# Substitutions in a minibinder against a prophage protein

The target was a prophage protein from the Klebsiella/Raoultella group.

Target sequence: MNTEYFNGLKAGFKGAPLDAENAIFPVVDMINAASFLLRTAGRHETGMILLEIAEEYASLVAENINRGDTEAHDE

Starting minibinder: SSLSILASLVNYWKEFFAKKGDDPRGEEVYNMAGQLEEIAILEKEIEESKDKEDKKEKRAELKEVLKELFFDFQKFLKNLDPEEKKEFLEFLQ

Predicted starting complex, target first:
């Protein structure tokens, strides 16, 4: 993930936790909700969009952890 | 499921707020209820739209409303004390 894209995601999720321990719960919630919507007549589009949000947020959290691990290793 | 819990929360507080009307967090619940209604409206508008650019704009609006709703719901849950969480969970049973 390039830094410009990473910073864009970070701005779009401002105020959300970026550490794994706190971020896992919103990710699970969004995935469970998306799964429900994808199986509900008339709600498929919302389910797809919510899954996209969950993917973006989870990717942001994972990349934030990877960058923290790399920076910690350099120290 | 998380969506079922959210819908149950909205129904719980709409009924509770209609009877009491004093808790300032009742306004937060009404706002989230409005977001759920807006989501339903946007879903319908996207399905019915025949203009590709209009669909794209409405899809972007829906995405922003969904993000706001899920993180507002998290803030709402964090602001519940343990007794309030217990009462709500018993209501869900």
């Amino acid at each position: 993930m390039n830094t410009e894209y990473f910073n864009g995601l970070k701005a779009g999720f401002k105020g959300a936790p970026l550490d794994a321990e706190n971020a896992i719960f919103p990710v699970v919630d969004m995935i469970n909700a998306a799964s429900f919507l994808l199986r509900t007549a008339g709600r498929h589009e919302t389910g797809m969009i919510l899954l996209e949000i969950a993917e973006e947020y989870a990717s942001l959290v994972a990349e934030n952890i990877n960058r923290g691990d790399t920076e910690a290793h350099d120290e | 499921s998380s969506l079922s819990i959210l819908a149950s929360l909205v129904n719980y507080w709409k009924e509770f707020f209609a009877k009491k009307g004093d808790d300032p967090r009742g306004e937060e619940v009404y706002n989230m209820a409005g977001q759920l209604e807006e989501i339903a409206i946007l879903e319908k508008e996207i399905e019915e739209s025949k203009d590709k650019e209009d669909k794209k704009e409405k899809r972007a609006e829906l995405k922003e409303v969904l993000k706001e709703l899920f993180f507002d719901f998290q803030k709402f849950l964090k602001n519940l004390d343990p007794e309030e969480k217990k009462e709500f969970l018993e209501f869900l049973q």

However plausible, the structures and binding effects described here were computed, not measured.

## Design 1

Binder leucine 3 and leucine 66 were both changed to phenylalanine. Leu3, in helix 1, had touched target Leu37, while Leu66, in helix 3, had rested against target Thr46, Ile49 and Ile53.

Predicted binding after these substitutions was weaker, so the starting sequence remained the working design. Phe3 added target Ala33, while Phe66 reached target Leu50 but left both isoleucines. This design alone could not separate the two effects.

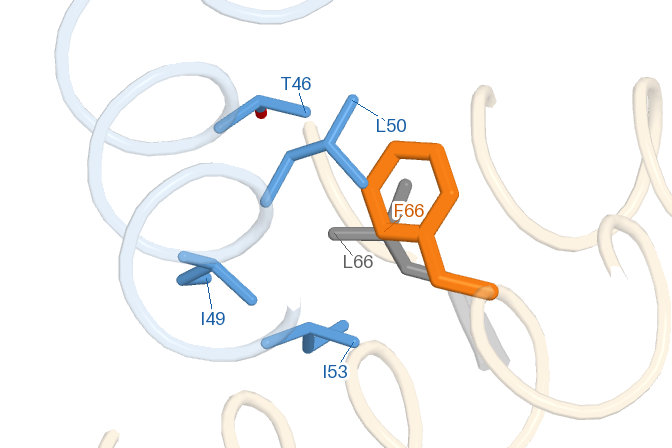
Leucine 66 to phenylalanine, with the old side chain gray, the new one orange, and target Thr46, Ile49, Leu50 and Ile53 blue. The close-ups each come from a single predicted structure, whose polar contacts are dashed; only those that persist from model to model count as bonds in the text.

## Design 2

Binder leucine 3, next to target Leu37, was changed to phenylalanine alone.

The substitution was predicted to enhance affinity and entered the working design. Phe3 contacted target Ala33, Leu37 and Arg43, and binder Ser4 met target Phe36. The larger ring probably covered this mostly nonpolar patch better, which pointed to Phe66 as the liability in design 1.

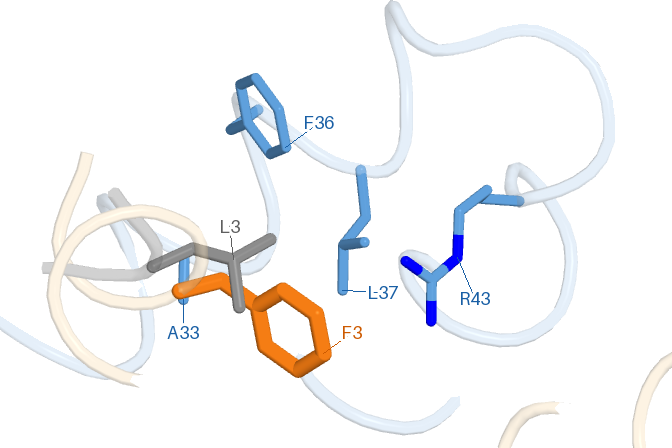
Leucine 3 to phenylalanine, beside target Ala33, Phe36, Leu37 and Arg43.

## Design 3

Binder leucine 66 and phenylalanine 70, both in helix 3, were changed to tyrosine. Leu66 had contacted target Thr46, Ile49 and Ile53, and Phe70 target Asp29 and Met30.

The computed outcome for target engagement was a large loss, and the pair was discarded. The binder could not be placed reliably. Burying hydroxyl groups against a largely hydrophobic surface may have been costly.

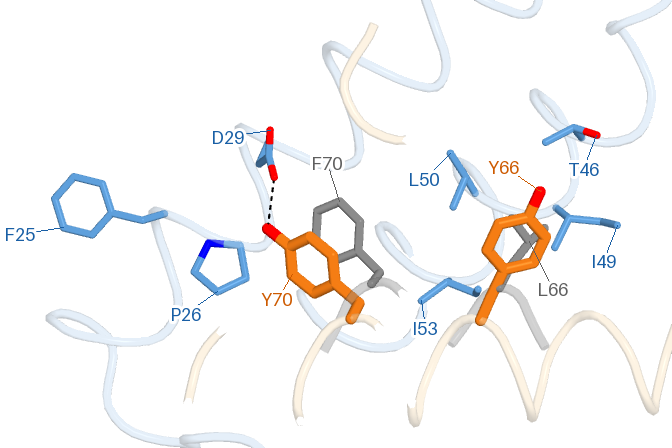
Leucine 66 and phenylalanine 70 to tyrosine, near target Asp29, Thr46, Ile49 and Ile53.

## Design 4

Binder lysine 78, in helix 3 and without a consistent target contact, was changed to arginine.

Modelled binding was about the same, and lysine stayed. Arg78 found no lasting partner either, so exchanging one positive side chain for another apparently mattered little.

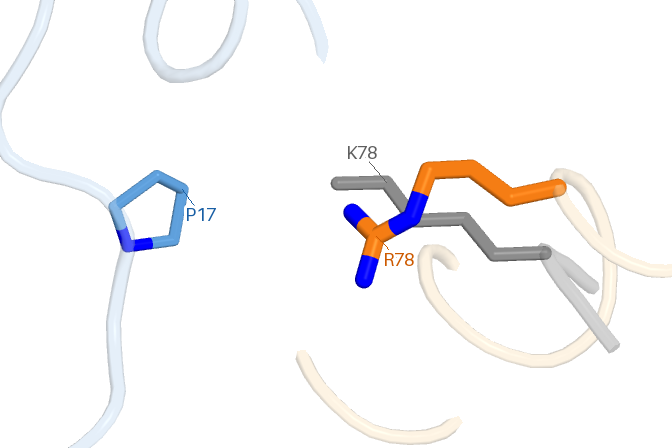
Lysine 78 to arginine, with target Pro17.

## Design 5

Binder lysine 67, in helix 3, was changed to tyrosine. The lysine had hydrogen-bonded to the backbone of target Gly12 and lain against target Phe13 and Ile53.

The substitution was predicted to reduce affinity sharply and was dropped. Tyr67 kept the hydrogen bond but lost both packing contacts, and binder Leu66 shifted from target Ile53 to Leu50. A rigid ring seemed unable to match lysine, whose flexible chain can pack while its tip bonds.

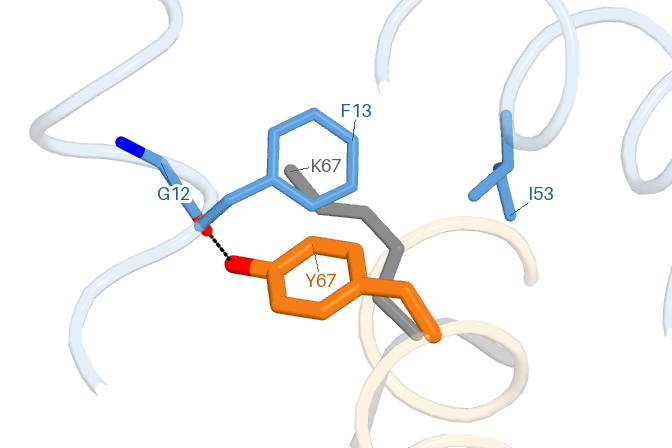
Lysine 67 to tyrosine, beside target Gly12, Phe13 and Ile53.

## Design 6

In binder helix 3, leucine 66 was changed to tyrosine and phenylalanine 71 to serine. Leu66 had touched target Thr46, Ile49 and Ile53, and Phe71 had sat among target Phe13, Ala16, Pro26 and Tyr57.

The predicted outcome for engagement was a large loss, and neither substitution was kept. No dependable bound arrangement emerged. Serine may have left a hydrophobic pocket empty, but Tyr66, shared with design 3, could also have been responsible.

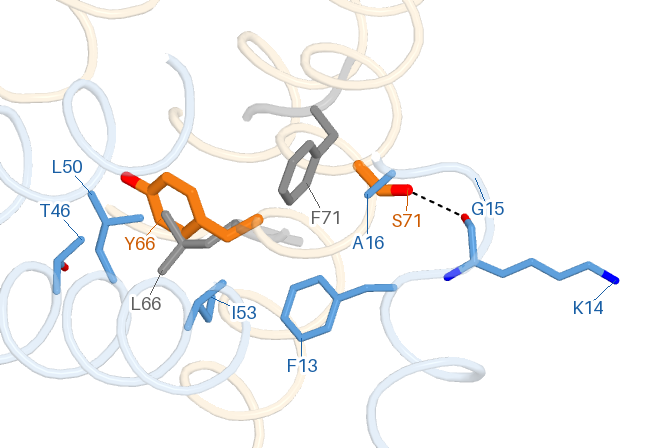
Leucine 66 to tyrosine and phenylalanine 71 to serine, near target Phe13, Ala16, Thr46 and Ile53.

## Design 7

Binder leucine 62, which touched target Ile49 from helix 3, was changed to methionine.

Binding was predicted to be weaker, so leucine remained. Met62 kept that contact and added target Thr46, so the contacts did not explain the loss. Ordering a more flexible side chain may have carried a cost.

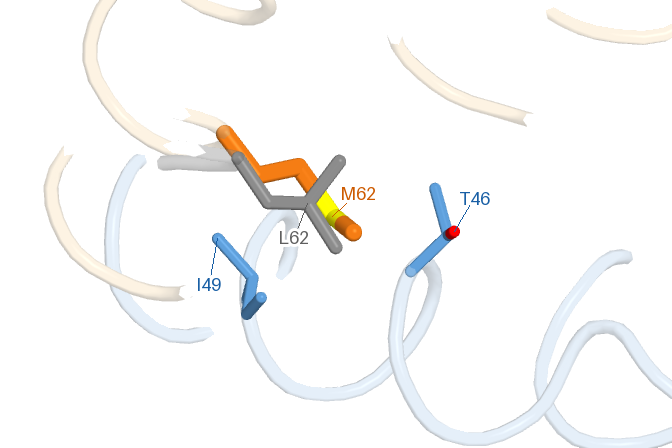
Leucine 62 to methionine, beside target Thr46 and Ile49.

## Design 8

Binder serine 2 was changed to tyrosine and lysine 67 to phenylalanine. Ser2, in the N-terminal loop, had grazed target Asp29, Asn32 and Ala33. Lys67 had bonded to target Gly12 and lain along Phe13 and Ile53.

The pair was computed to be strongly affinity-reducing and was set aside. Tyr2 only brushed target Ala33. Phe67 preserved the packing but lost the hydrogen bond, the reverse of Tyr67, and binder Leu66 again left target Ile53. Position 67 plausibly needed both interactions, although Tyr2 may have contributed.

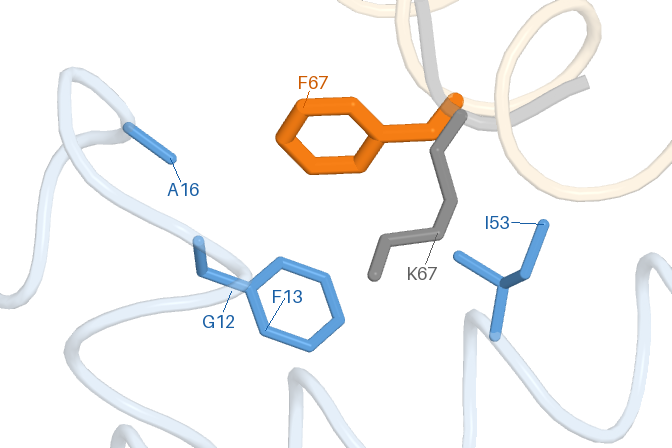
Lysine 67 to phenylalanine, with target Gly12, Phe13, Ala16 and Ile53.

## Design 9

Binder glutamine 74, in helix 3, was changed to aspartate. The glutamine had hydrogen-bonded to target Asp29.

The modelled outcome for engagement was an improvement, and Asp74 joined the working design. It gave up that bond and rested against target Pro26, while binder Lys78 gained a hydrogen bond to the backbone of target Asn22. Sitting one helical turn away, the carboxylate may have steered the lysine into place.

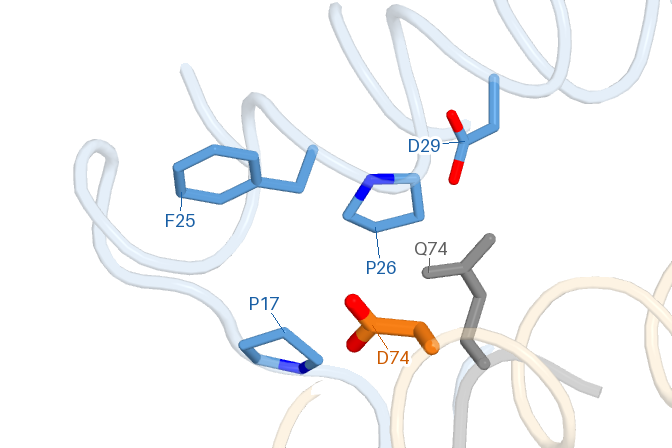
Glutamine 74 to aspartate, near target Pro17, Phe25, Pro26 and Asp29.

## Design 10

Binder isoleucine 46, in helix 2 and in marginal contact with target Glu45, was changed to lysine.

Predicted binding was essentially unchanged, and isoleucine was retained. Lys46 formed a salt bridge with target Glu45, while binder Arg59 stopped packing against that residue and gained a bridge to target Glu52. The new ion pairs may only have repaid the cost of shedding water and rearranging.

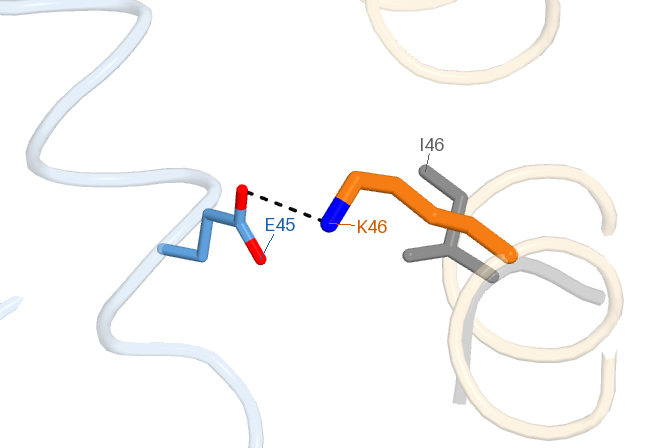
Isoleucine 46 to lysine, beside target Glu45.

## Design 11

Binder glutamate 43 was changed to isoleucine and phenylalanine 70 to valine. Glu43, in helix 2, had made a salt bridge with target Arg43 and a hydrogen bond to target Thr46. Phe70 had contacted target Asp29, Met30, Ala33 and Leu50.

The pair was predicted to reduce affinity greatly and was rejected. The binder's position became uncertain. Removing the polar links, shrinking the hydrophobic side chain, or both could have been the cause.

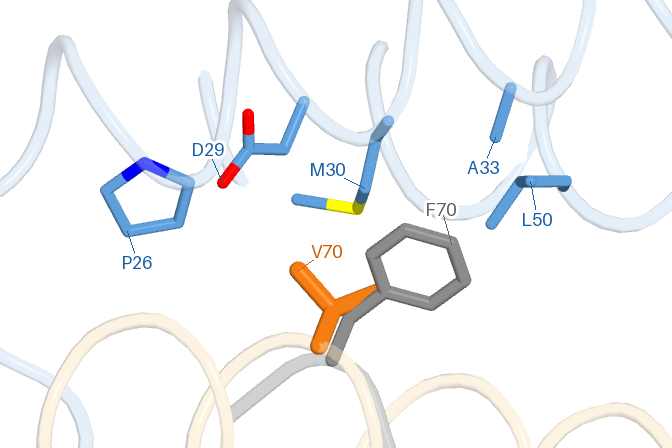
Phenylalanine 70 to valine, with target Asp29, Met30, Ala33 and Leu50.

## Design 12

Binder serine 1, at the N-terminus, was changed to methionine, and leucine 9, in helix 1, to glutamine. Neither had touched the target consistently.

The computed outcome for engagement was an improvement, and both substitutions were carried forward. Met1 only skimmed target Asp29, Asn32 and Ala33, and Gln9 made no stable contact. These contacts offered little explanation, and neither substitution could be credited alone.

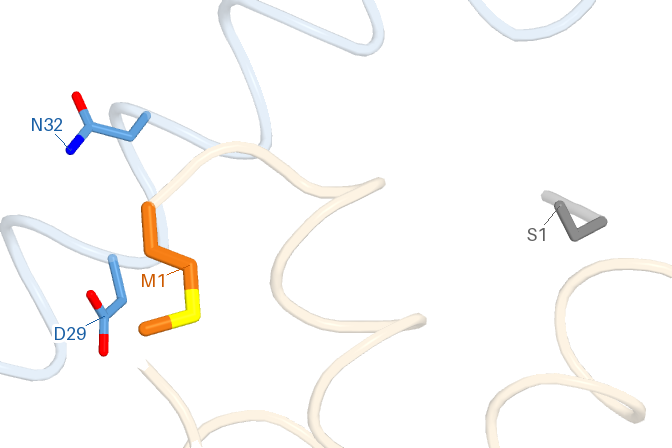
Serine 1 to methionine near target Asp29 and Asn32, with the previous binder superimposed on the new pose.

## Design 13

Binder phenylalanine 73, which lightly touched target Asp29 from helix 3, was changed to methionine.

Binding after the substitution was expected to be weaker, and Phe73 stayed. Met73 made fuller contact with target Asp29, which did not account for the decline. The ring may instead have supported the binder's own fold.

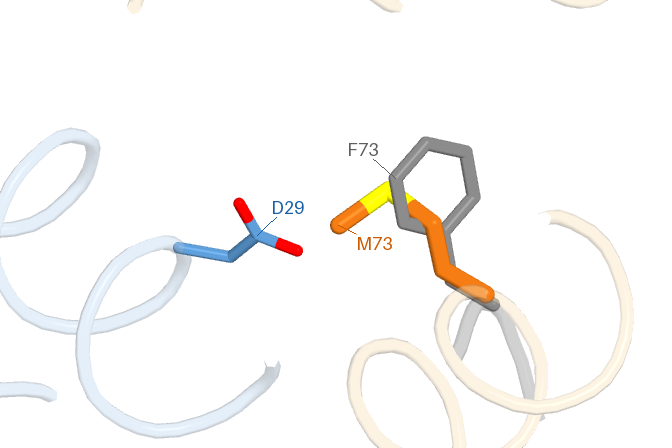
Phenylalanine 73 to methionine, beside target Asp29.

## Design 14

Binder isoleucine 39, in helix 2, was changed to leucine. It had made only glancing contact with target Arg43 and Thr46.

The prediction classed this substitution as strongly affinity-reducing, and it was dropped. Leu39 had no persistent target contact. Binder Phe3 also lost target Phe36, and binder Leu66 lost target Thr46 and Ile49. Moving a single methyl branch apparently disturbed the support for other interface residues.

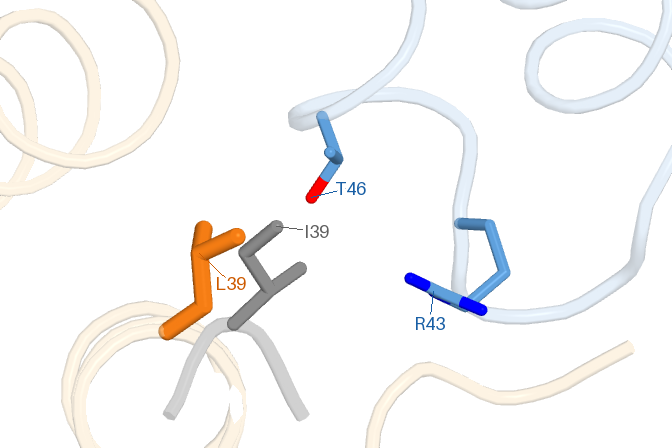
Isoleucine 39 to leucine, near target Arg43 and Thr46.

## Design 15

Binder aspartate 74, which rested against target Pro26, was changed to valine.

The predicted outcome for engagement was a loss, so aspartate remained. Val74 scarcely reached target Pro26, and the bond from binder Lys78 to target Asn22 disappeared. This fitted the idea that the carboxylate positioned the lysine.

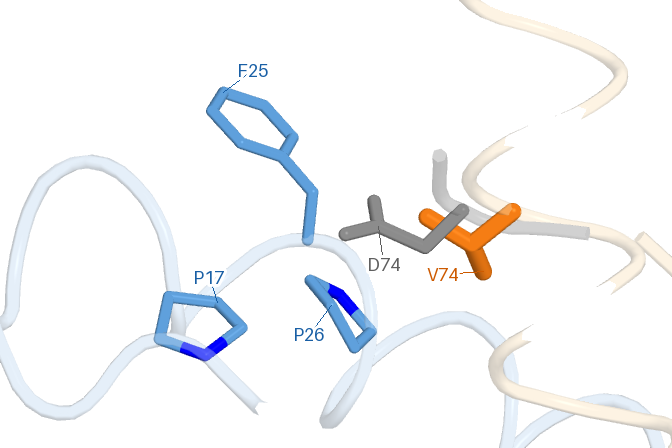
Aspartate 74 to valine, with target Pro17, Phe25 and Pro26.

## Design 16

Binder serine 4 was changed to threonine and phenylalanine 70 to tryptophan. Ser4, in helix 1, had touched target Phe36, and Phe70 target Asp29, Met30, Ala33 and Leu50.

Modelled binding was much weaker, and the working design stood. Both new residues kept the old partners, but binder Phe3 lost target Phe36, and binder Phe71 and Asp74 lost target Pro26. New contacts from helix 2 did not compensate. Either enlarged side chain might have displaced its neighbours.

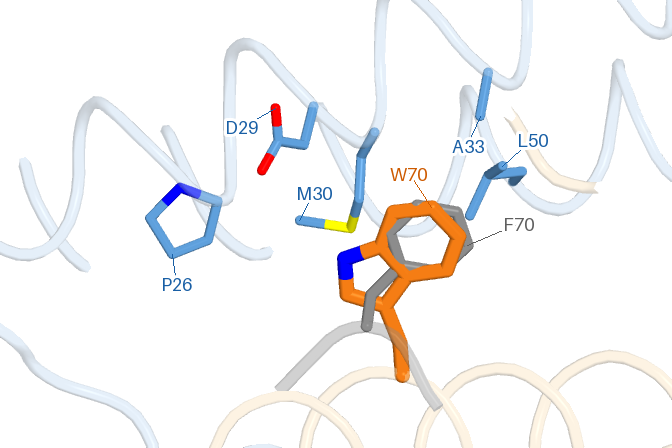
Phenylalanine 70 to tryptophan, among target Pro26, Asp29, Met30, Ala33 and Leu50.

## Design 17

Binder aspartate 74, the neighbour of target Pro26, was changed to proline.

The substitution was computed to reduce affinity and was not kept. Pro74 held no regular target contact, binder Phe70 left target Asp29, and binder Lys78 lost its bond to target Asn22, although binder Phe71 gained target Met30. Besides removing the charge, proline may have distorted the helix, since it lacks a backbone amide hydrogen.

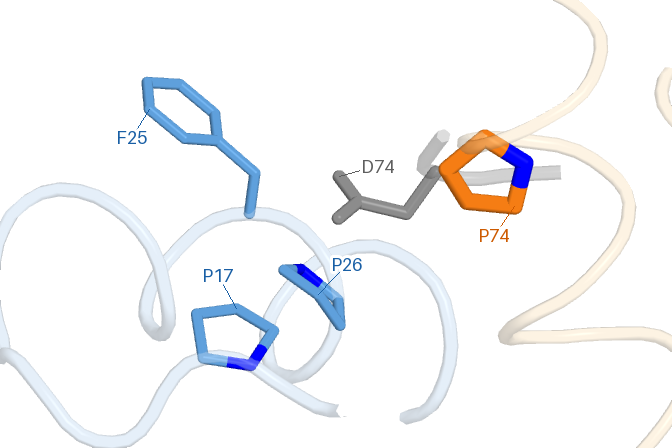
Aspartate 74 to proline, near target Pro17, Phe25 and Pro26.

## Design 18

Binder aspartate 74, still against target Pro26, was changed to histidine.

The expected outcome for engagement was a loss, and aspartate was retained. His74 touched target Phe25, Pro26 and Asp29 and hydrogen-bonded to the last, yet binder Lys78 lost target Asn22. Of the residues tried here, only aspartate supported that backbone bond, which suggested that it outweighed extra direct contacts.

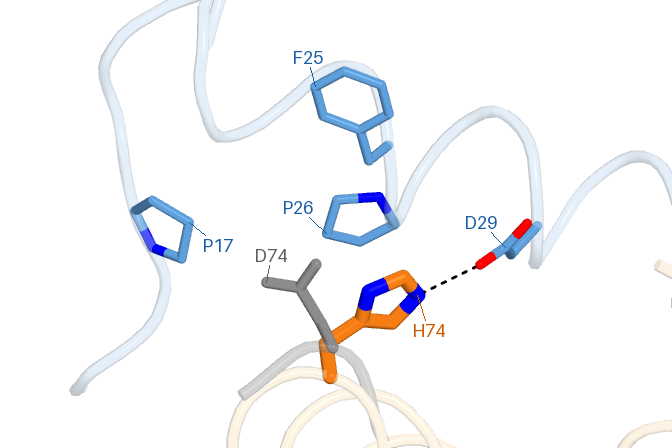
Aspartate 74 to histidine, beside target Phe25, Pro26 and Asp29.

## Design 19

Binder lysine 63 was changed to glutamate and phenylalanine 70 to histidine. Lys63, in helix 3, had lain across target Ile49 and Ile53 and formed salt bridges with target Glu52 and Glu56. Phe70 had contacted target Asp29, Met30, Ala33 and Leu50.

Predicted binding was far weaker, and the pair was discarded. No trustworthy placement was obtained. Glu63 would probably repel the target glutamates, and the more polar His70 might suit its hydrophobic site poorly, but the effects were not separated.

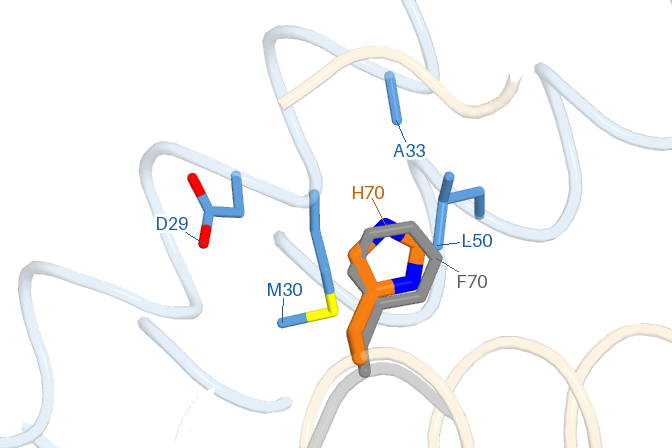
Phenylalanine 70 to histidine near target Asp29, Met30, Ala33 and Leu50, with the variant superimposed on the earlier pose.

## The resulting design and what the predictions favored

The best overall was design 12, which was predicted to bind far better than the start and had a confidently modelled interface. It carried serine 1 to methionine, leucine 3 to phenylalanine, leucine 9 to glutamine and glutamine 74 to aspartate.

Final sequence: MSFSILASQVNYWKEFFAKKGDDPRGEEVYNMAGQLEEIAILEKEIEESKDKEDKKEKRAELKEVLKELFFDFDKFLKNLDPEEKKEFLEFLQ

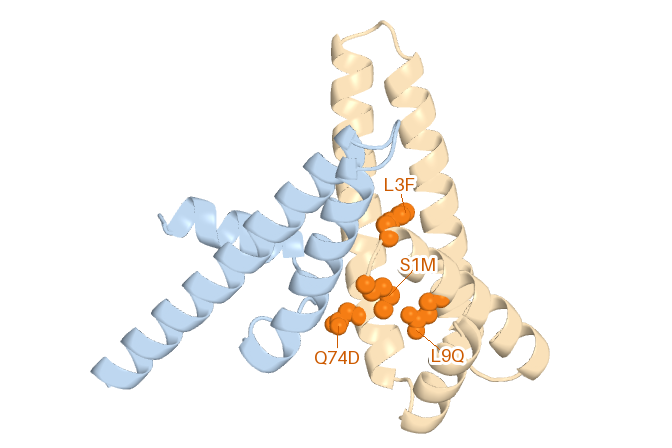
The final complex, with the target pale blue, the binder pale orange and the substituted side chains as orange spheres.

The predictions favored a closely fitted hydrophobic face on binder helix 3. Leu62 and Leu66 lay against the target helix bearing Ile49, Phe70 against target Met30, Ala33 and Leu50, and Phe71 against target Phe13, Ala16, Pro26 and Tyr57. An aromatic ring at binder position 3 extended this coverage to target Phe36 and Leu37.

Around that face, the favored design supplied complementary polar groups. Binder Glu43 paired with target Arg43, Arg59 with target Glu45, and Lys63 with target Glu52 and Glu56. Binder Lys67 and Lys78 bonded to the target backbone, the latter apparently helped by Asp74.

The predictions argued against aromatic rings at binder positions 66 and 67, methionine at 62 or 73, leucine at 39, and replacing Asp74. Every design that altered Phe70 or Phe71 was predicted to bind far more weakly, although each carried a second substitution. Added contacts alone were a poor guide, and the predictions generally favored side chains that also left their neighbours well placed.